# Designing a minibinder for an archaeal Roadblock/LAMTOR2 protein

The target is a Roadblock/LAMTOR2 domain-containing protein from Archaea, or possibly one domain of it.

Target sequence: MIERTAEVSQKAVERINKLLKEENYPGNIDILLIDRFGNLVAQRIRYSDIEEAMESTFTLIASCNTISKTFAQGDATECIIRGEKGYIIAVEVEPTILVAAGIPDRQLGIMLQRLRSTAKKIKKIIEEDAMEKVTV

Starting binder sequence: MRKRPSPRSRRQVEEALAFLRSRGYRLLNRETSDAGNVRLAFRHERTGDEIEIFLHRDPRRPGKIYHLRPDGFALLELTNKSIEEAVEELERLQ

Structure prediction before any mutation:
């Protein structure tokens, strides 16, 4: 169990992990959720080194934001990488980033829609967690 | 079972806390993973620039330090570099 900070409570982490299980993404797809500091929030990674994945994702987002701002498009909200063996999709779920890797070509469109839907549900969980911290 | 950070990582954390405070940074986040890896985040009080430091328990994996600005970032590995040396180099890169 990775130690949690104030950004996302342990209760929210548990809700997010339950949500990811219910979403039931195909087993060949690695899933990662990190906070804005690169700390782990949730994961189902079977084929990658988790620590390298967390650091690589942090670097990816920093790079994507830089490029998006350079072209006057603001912060990056989504990033799609086409590798030789499949796709990686990263979706911003402020203050976290949701990543799915190993997506086959034929599943790209469907998976992007699923990830956006999952991201909205995660956002709601995080917003509810933030409201609970304020009121309590 | 949760692992503690290495003695080297603990020294690097102490160095980072002391040096970056002297350079006008405030600590935003400090976390240790179950593997004993440490993540630190700092924000400069005047400029808003951020420094992120990733330290690894495994001595074969060099730590990483990032200097994040609104208009870009720079990254260095902490191979044979002190935190002070790395921060100074990153600030020169802008």
């Amino acid at each position: 169990m990775i130690e949690r900070t104030a950004e996302v409570s342990q209760k929210a982490v548990e809700r997010i992990n339950k949500l990811l299980k219910e979403e039931n993404y195909p087993g060949n797809i690695d899933i990662l959720l990190i906070d804005r500091f690169g700390n782990l929030v949730a994961q189902r990674i079977r084929y990658s080194d988790i620590e390298e994945a967390m650091e690589s994702t942090f670097t990816l987002i920093a790079s994507c934001n830089t490029i998006s701002k350079t072209f006057a498009q603001g912060d990056a909200t989504e990033c799609i990488i086409r590798g030789e063996k499949g796709y990686i999709i990263a979706v911003e779920v402020e203050p976290t980033i949701l990543v799915a890797a190993g997506i086959p070509d034929r599943q790209l469109g469907i998976m992007l829609q699923r990830l956006r839907s999952t991201a909205k549900k995660i956002k709601k969980i995080i917003e509810e967690d933030a409201m609970e911290k304020v009121t309590v | 079972m949760r692992k503690r950070p290495s003695p080297r990582s603990r020294r690097q954390v102490e160095e980072a806390l002391a040096f970056l405070r002297s350079r006008g940074y405030r600590l935003l986040n400090r976390e240790t993973s179950d593997a004993g890896n440490v993540r630190l985040a700092f924000r400069h009080e005047r400029t808003g620039d951020e420094i992120e430091i990733f330290l690894h328990r495994d001595p074969r994996r060099p730590g990483k330090i990032y200097h994040l600005r609104p208009d870009g970032f720079a990254l260095l590995e902490l191979t044979n570099k002190s935190i002070e040396e790395a921060v100074e180099e990153l600030e020169r890169l802008q």

All structures and binding outcomes here are computed predictions, not measurements.

## 1. D34S and K64R

Are the binder mutations D34S and K64R predicted to strengthen or weaken binding?

Result: Predicted to weaken it greatly, so the starting sequence remains the working design. Binder D34, in a loop, has no stable target contact, while K64, on strand 4, forms a salt bridge with target E55. Arginine keeps the charge, yet the candidate cannot be placed reliably on the target. Either mutation could be responsible.

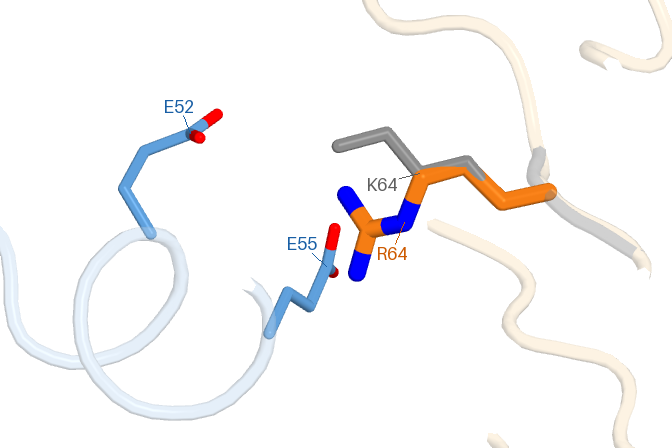
K64R overlaid on the earlier pose near target E52 and E55, with the old side chain gray, the new one orange and target residues blue. Each close-up shows one of several predicted models, with close polar atoms joined by dashes; only those that persist from model to model count as bonds in the text.

## 2. N29V and R30A

If N29V and R30A were the only differences from the working design, would predicted binding stay the same?

Result: No, it would fall sharply. On binder strand 1, N29 rests against target F37 and hydrogen-bonds to target N39, while R30 only grazes target T5. Valine's side chain cannot hydrogen-bond, which may contribute to the uncertain binding pose.

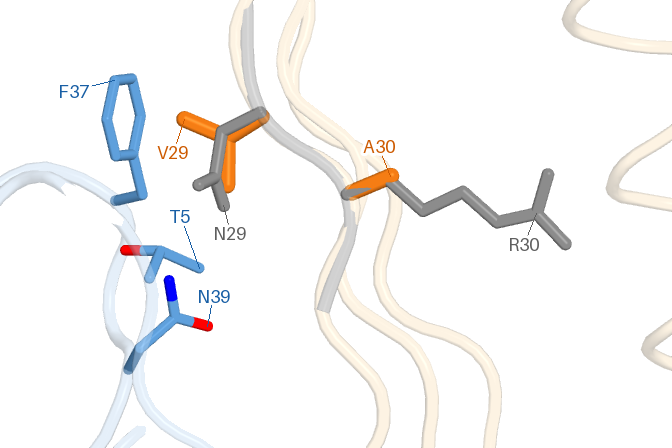
N29V and R30A overlaid on the earlier pose, with target T5, F37 and N39.

## 3. H56S and Y66S

Suppose someone swapped in H56S and Y66S. Would that be an upgrade?

Result: No, a large predicted downgrade. The binder's loop residue H56 touches and hydrogen-bonds to target E55. Its Y66, on strand 4, lies against target F58 and hydrogen-bonds to T59. Serines are probably too short to replace these rings, and no convincing pose emerges.

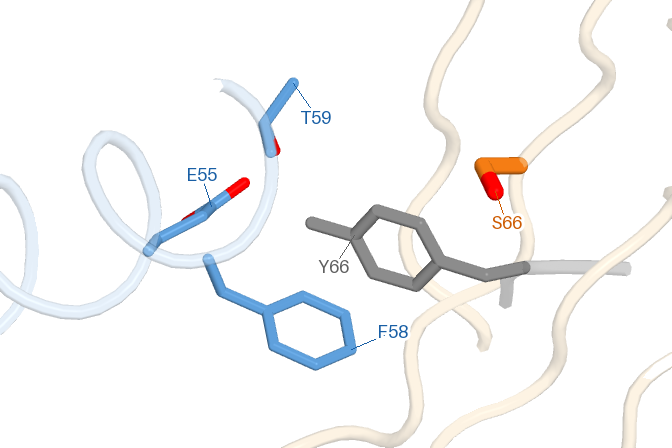
Y66S beside target E55, F58 and T59.

## 4. F54I

Does F54I weaken predicted binding?

Result: Yes, it does. Binder F54, on strand 3, sits against target E55 and F58. Isoleucine is also hydrophobic but offers less surface, which may matter in this sequence. The candidate's placement is uncertain, and the working design stays.

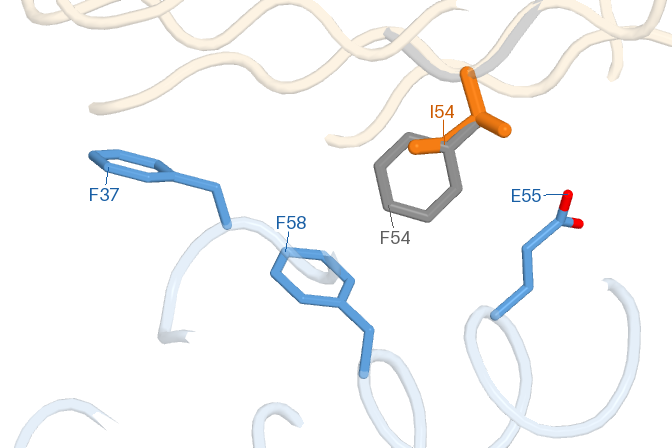
F54I overlaid on the earlier pose, with target F37, E55 and F58.

## 5. P70Y

Is P70Y a neutral change for binding?

Result: No, it is predicted to be very detrimental. Binder P70 hydrogen-bonds to target K69 through its backbone. Tyrosine has the same backbone carbonyl, but its bulk or the loss of proline's rigidity may disturb this loop. No dependable pose is found.

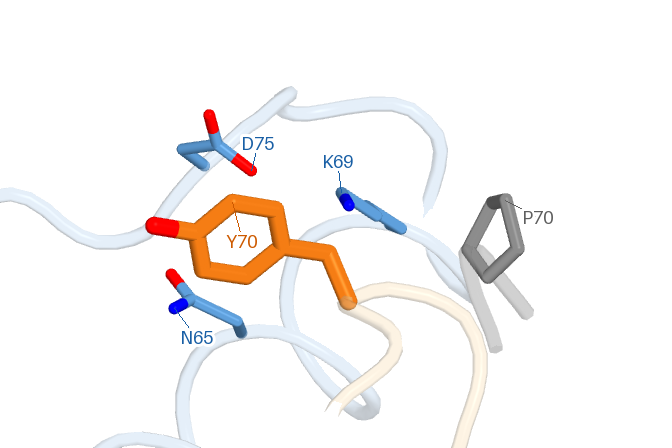
P70Y overlaid on the earlier pose, with target N65, K69 and D75.

## 6. F73G

Is F73G predicted to strengthen or weaken binding?

Result: Predicted to weaken it severely. Binder F73, on strand 5, covers target A62 and S63, whose small side chains let a ring approach their helix. Glycine removes that cover, a likely reason the model no longer settles on a pose.

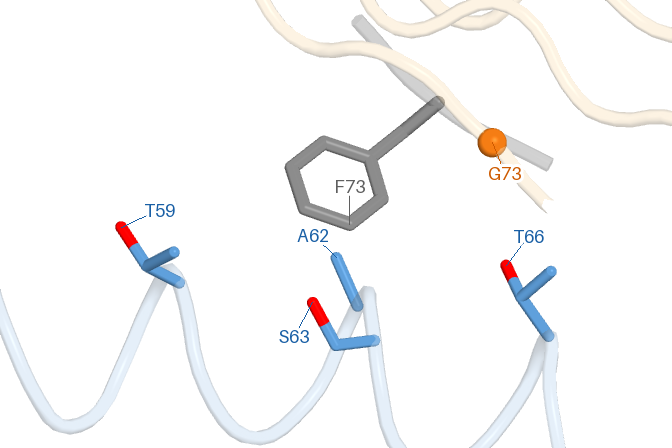
F73G beside target T59, A62, S63 and T66.

## 7. E31R and F54I

With E31R and F54I as the only differences, would predicted binding stay the same?

Result: No, it would rise greatly, and this candidate becomes the working design. On binder strand 1, R31 touches target N39 as glutamate did. I54 keeps contact with target E55 but loses F58, and packing against target E51 passes from binder N37 to A35.

Candidate 4 differs only in lacking E31R, so that mutation makes the difference between them. Removing a negative charge may help near the target's acidic E7.

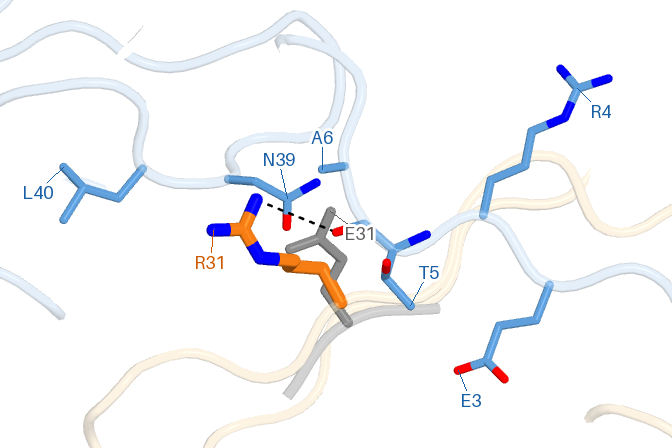
E31R beside target E3, R4, T5, A6, N39 and L40.

## 8. L27I

Would swapping in L27I be an upgrade?

Result: No, a major predicted downgrade. Neither residue makes a lasting target contact from this spot on strand 1. Elsewhere, binder R39 loses its hydrogen bond to the backbone of target G38, and binder E52 loses contact with target F37. Isoleucine's branching may shift the sheet, though the contacts do not reveal how.

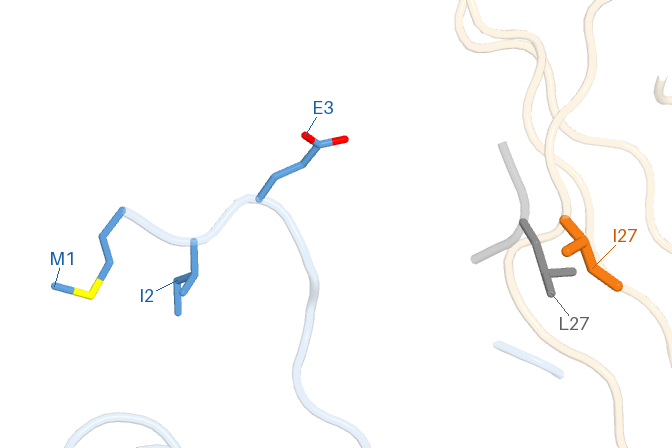
L27I near target M1, I2 and E3.

## 9. N37H

Does N37H weaken predicted binding?

Result: Yes, drastically. Binder N37, on strand 2, hydrogen-bonds to target E51. Histidine can also donate a hydrogen bond, but its larger ring may not fit the same geometry, and the candidate has no trustworthy pose.

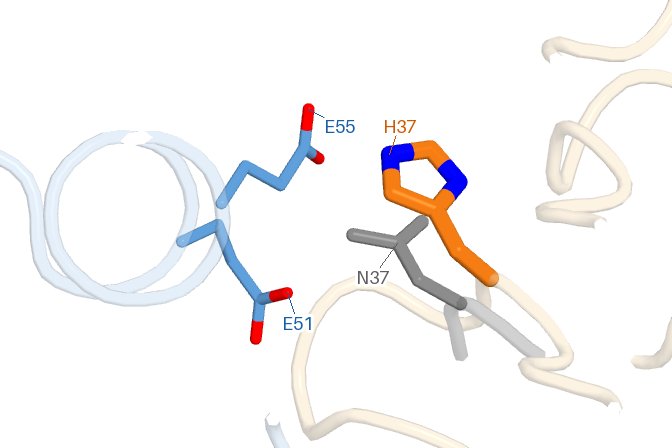
N37H overlaid on the earlier pose, with target E51 and E55.

## 10. A41V and Y66R

Are A41V and Y66R together a neutral change?

Result: No, they are predicted to be highly detrimental, leaving the pose unresolved. Binder A41, on strand 2, meets target F37, where valine may be too large. Arginine at binder position 66 gives up the ring against target F58 and the hydroxyl bonded to T59. Their separate effects are unknown.

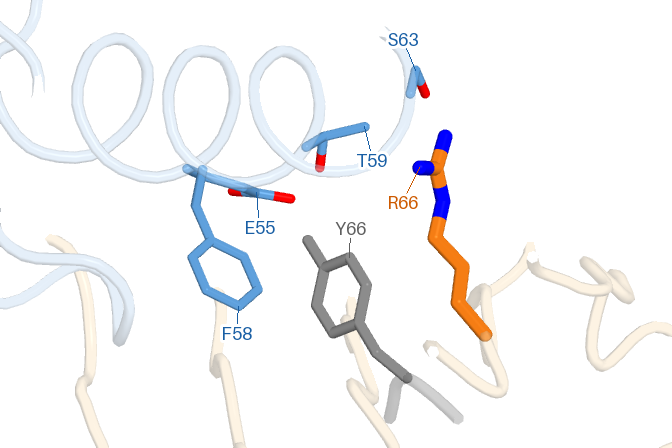
Y66R beside target E55, F58, T59 and S63.

## 11. R31Y

Is R31Y predicted to strengthen or weaken binding?

Result: Neither; predicted binding stays about the same, and the working design keeps R31. Tyrosine rests against target N39 just as arginine does. A positive charge thus seems dispensable here, suggesting that candidate 7 gained mainly by shedding glutamate.

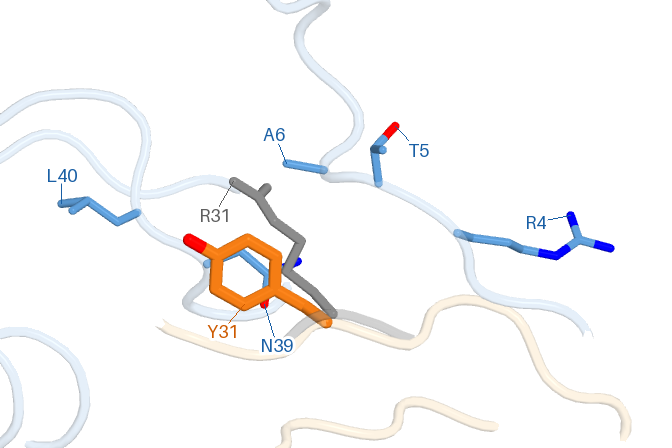
R31Y beside target R4, T5, A6, N39 and L40.

## 12. R39K and P70G

If only R39K and P70G differed from the working design, would predicted binding hold?

Result: No, it would decrease. On binder strand 2, lysine keeps arginine's packing and hydrogen bond with target G38 but loses target N39. G70 preserves the backbone bond to target K69, while binder F73 loses contact with target T59. Either lysine's narrower tip or a looser loop could explain the drop.

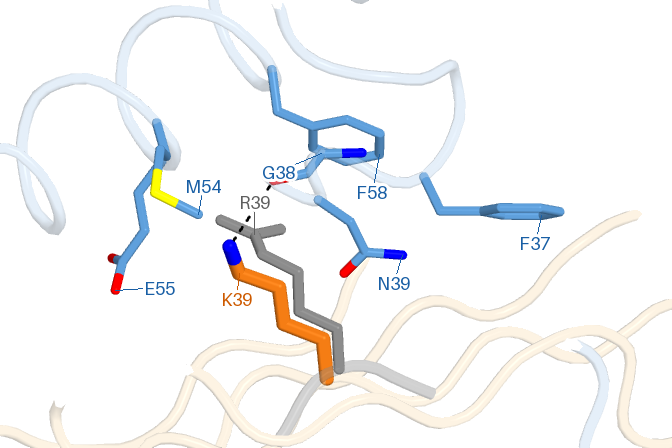
R39K beside target F37, G38, N39, M54, E55 and F58.

## 13. S33Y and P70W

Suppose S33Y and P70W were swapped in. Would that be an upgrade?

Result: No, a steep predicted downgrade, with no reliable pose. Binder S33, on strand 1, hydrogen-bonds to target E51, and tyrosine would move the hydroxyl much farther out. Tryptophan adds bulk to the loop that meets target K69, recalling candidate 5, though S33Y may share the blame.

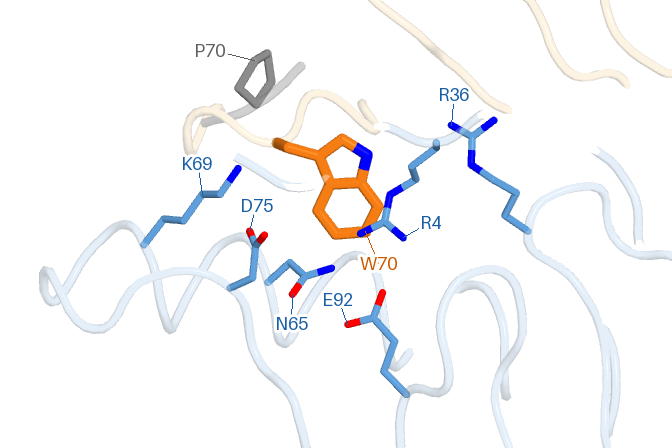
P70W with target R4, R36, N65, K69, D75 and E92.

## 14. N37Y

Does N37Y weaken predicted binding?

Result: Yes, by a wide margin. Tyrosine is much longer than the binder asparagine that bonds to target E51, and the complex becomes uncertain. As with histidine, a ring seems to fit poorly here.

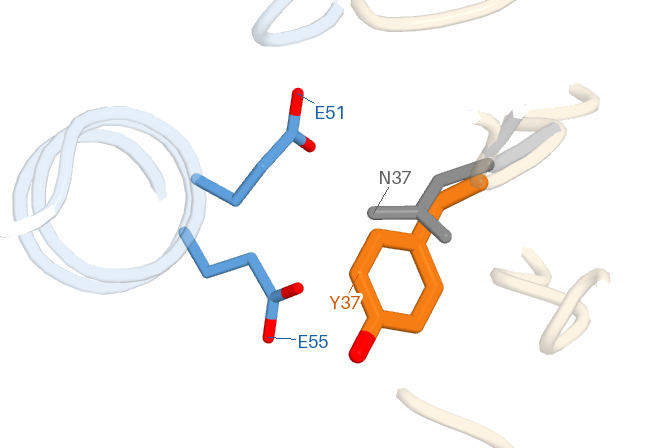
N37Y overlaid on the earlier pose, with target E51 and E55.

## 15. L27Q and R30T

Is the pair L27Q and R30T neutral for binding?

Result: No, it is predicted to be strongly detrimental, and the binder finds no clear placement. Neither original residue on strand 1 touches the target consistently, so contacts do not explain this. They may instead support the binder's fold.

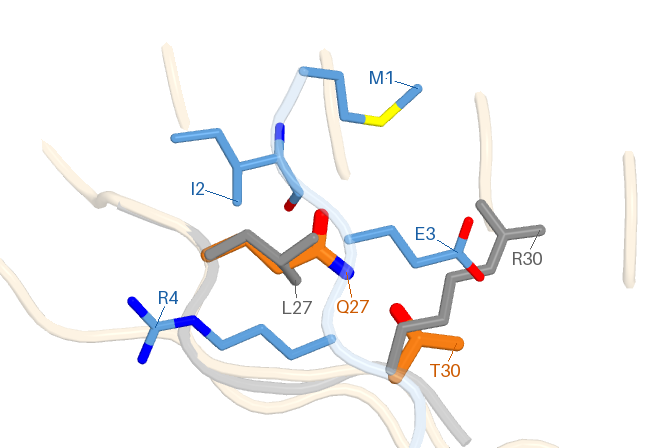
L27Q and R30T overlaid on the earlier pose, with target M1, I2, E3 and R4.

## 16. N29F and H56N

Are N29F and H56N predicted to strengthen or weaken binding?

Result: Predicted to weaken it substantially. Binder F29 lies against target R4, F37 and N39 but lacks asparagine's hydrogen bonds to target E7 and N39. Binder N56 only brushes target E55, losing histidine's hydrogen bond, although binder K64 gains packing there. The added packing apparently cannot make up for the polar losses.

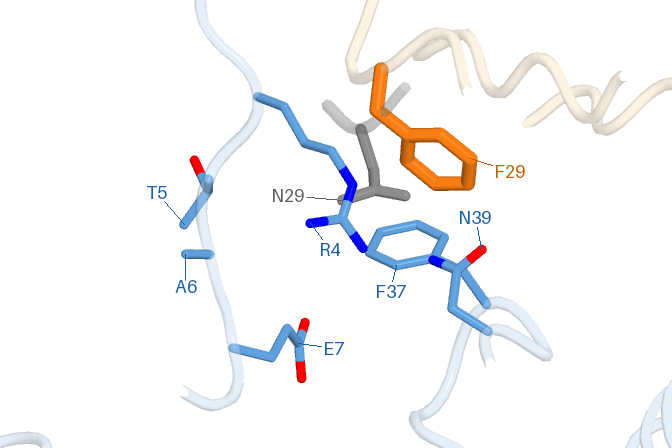
N29F beside target R4, T5, A6, E7, F37 and N39.

## 17. N37E

If N37E were the only difference, would predicted binding stay the same?

Result: No, it would drop heavily, with no credible pose. Glutamate replaces the binder's hydrogen-bond donor with a negative charge facing target E51. Repulsion is plausible, but histidine and tyrosine also fare badly, so exceeding asparagine's size may be the shared problem.

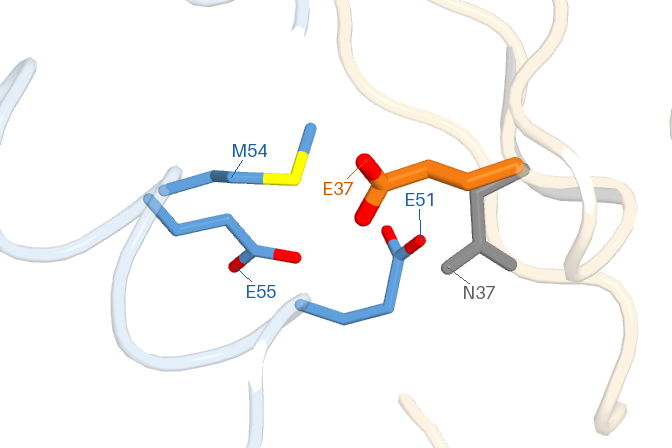
N37E overlaid on the earlier pose, with target E51, M54 and E55.

## 18. E52F

Would swapping in E52F be an upgrade?

Result: Yes, a large predicted upgrade, and this becomes the working design. Binder position 52, on strand 3, touches target F37 and F58 both before and after. An aromatic ring probably suits these nonpolar neighbors better than a carboxylate, which is costly to shield from water. Meanwhile, binder K64 gains packing against target E55, binder H56 loses it, and binder F73 loses contact with target T59.

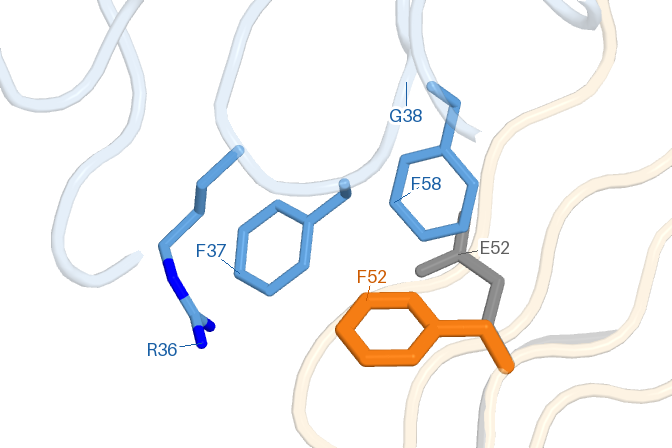
E52F beside target R36, F37, G38 and F58.

## What this target wants from a binder

The best design carries E31R, E52F and F54I. It is predicted to bind far better than the start, with a confidently modelled interface.

Final binder sequence: MRKRPSPRSRRQVEEALAFLRSRGYRLLNRRTSDAGNVRLAFRHERTGDEIFIILHRDPRRPGKIYHLRPDGFALLELTNKSIEEAVEELERLQ

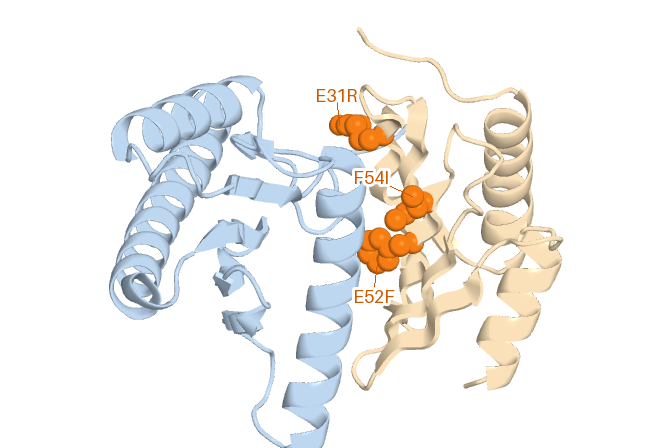
The final complex, with the target pale blue, the binder pale orange and side chains that differ from the start as orange spheres.

The predictions favor nonpolar cover for the target's aromatic patch. Binder F52 meets both F37 and F58, with L28 and A41 also against F37 and Y66 against F58. Binder F73 covers target A62 and S63. I54 is carried along, but has no demonstrated benefit of its own.

Around that patch, they favor hydrogen-bond donors and positive charges facing the target's glutamates. Binder S33, N37 and R39 engage target E51, while H56, R61 and K64 engage E55. Binder N29 bonds to target E7 and N39, and R31 forms a salt bridge with E7 in the final model, although tyrosine served about as well when tried. At the edges, binder E50 pairs with target R36, and the backbone of P70 bonds to target K69.

The predictions argue against glutamate at binder positions 31 and 52, larger replacements for N37, a bulky ring at 70 and stripping the ring from 73. They also favor keeping L27, where even a conservative mutation away from any steady contact carries a large predicted cost.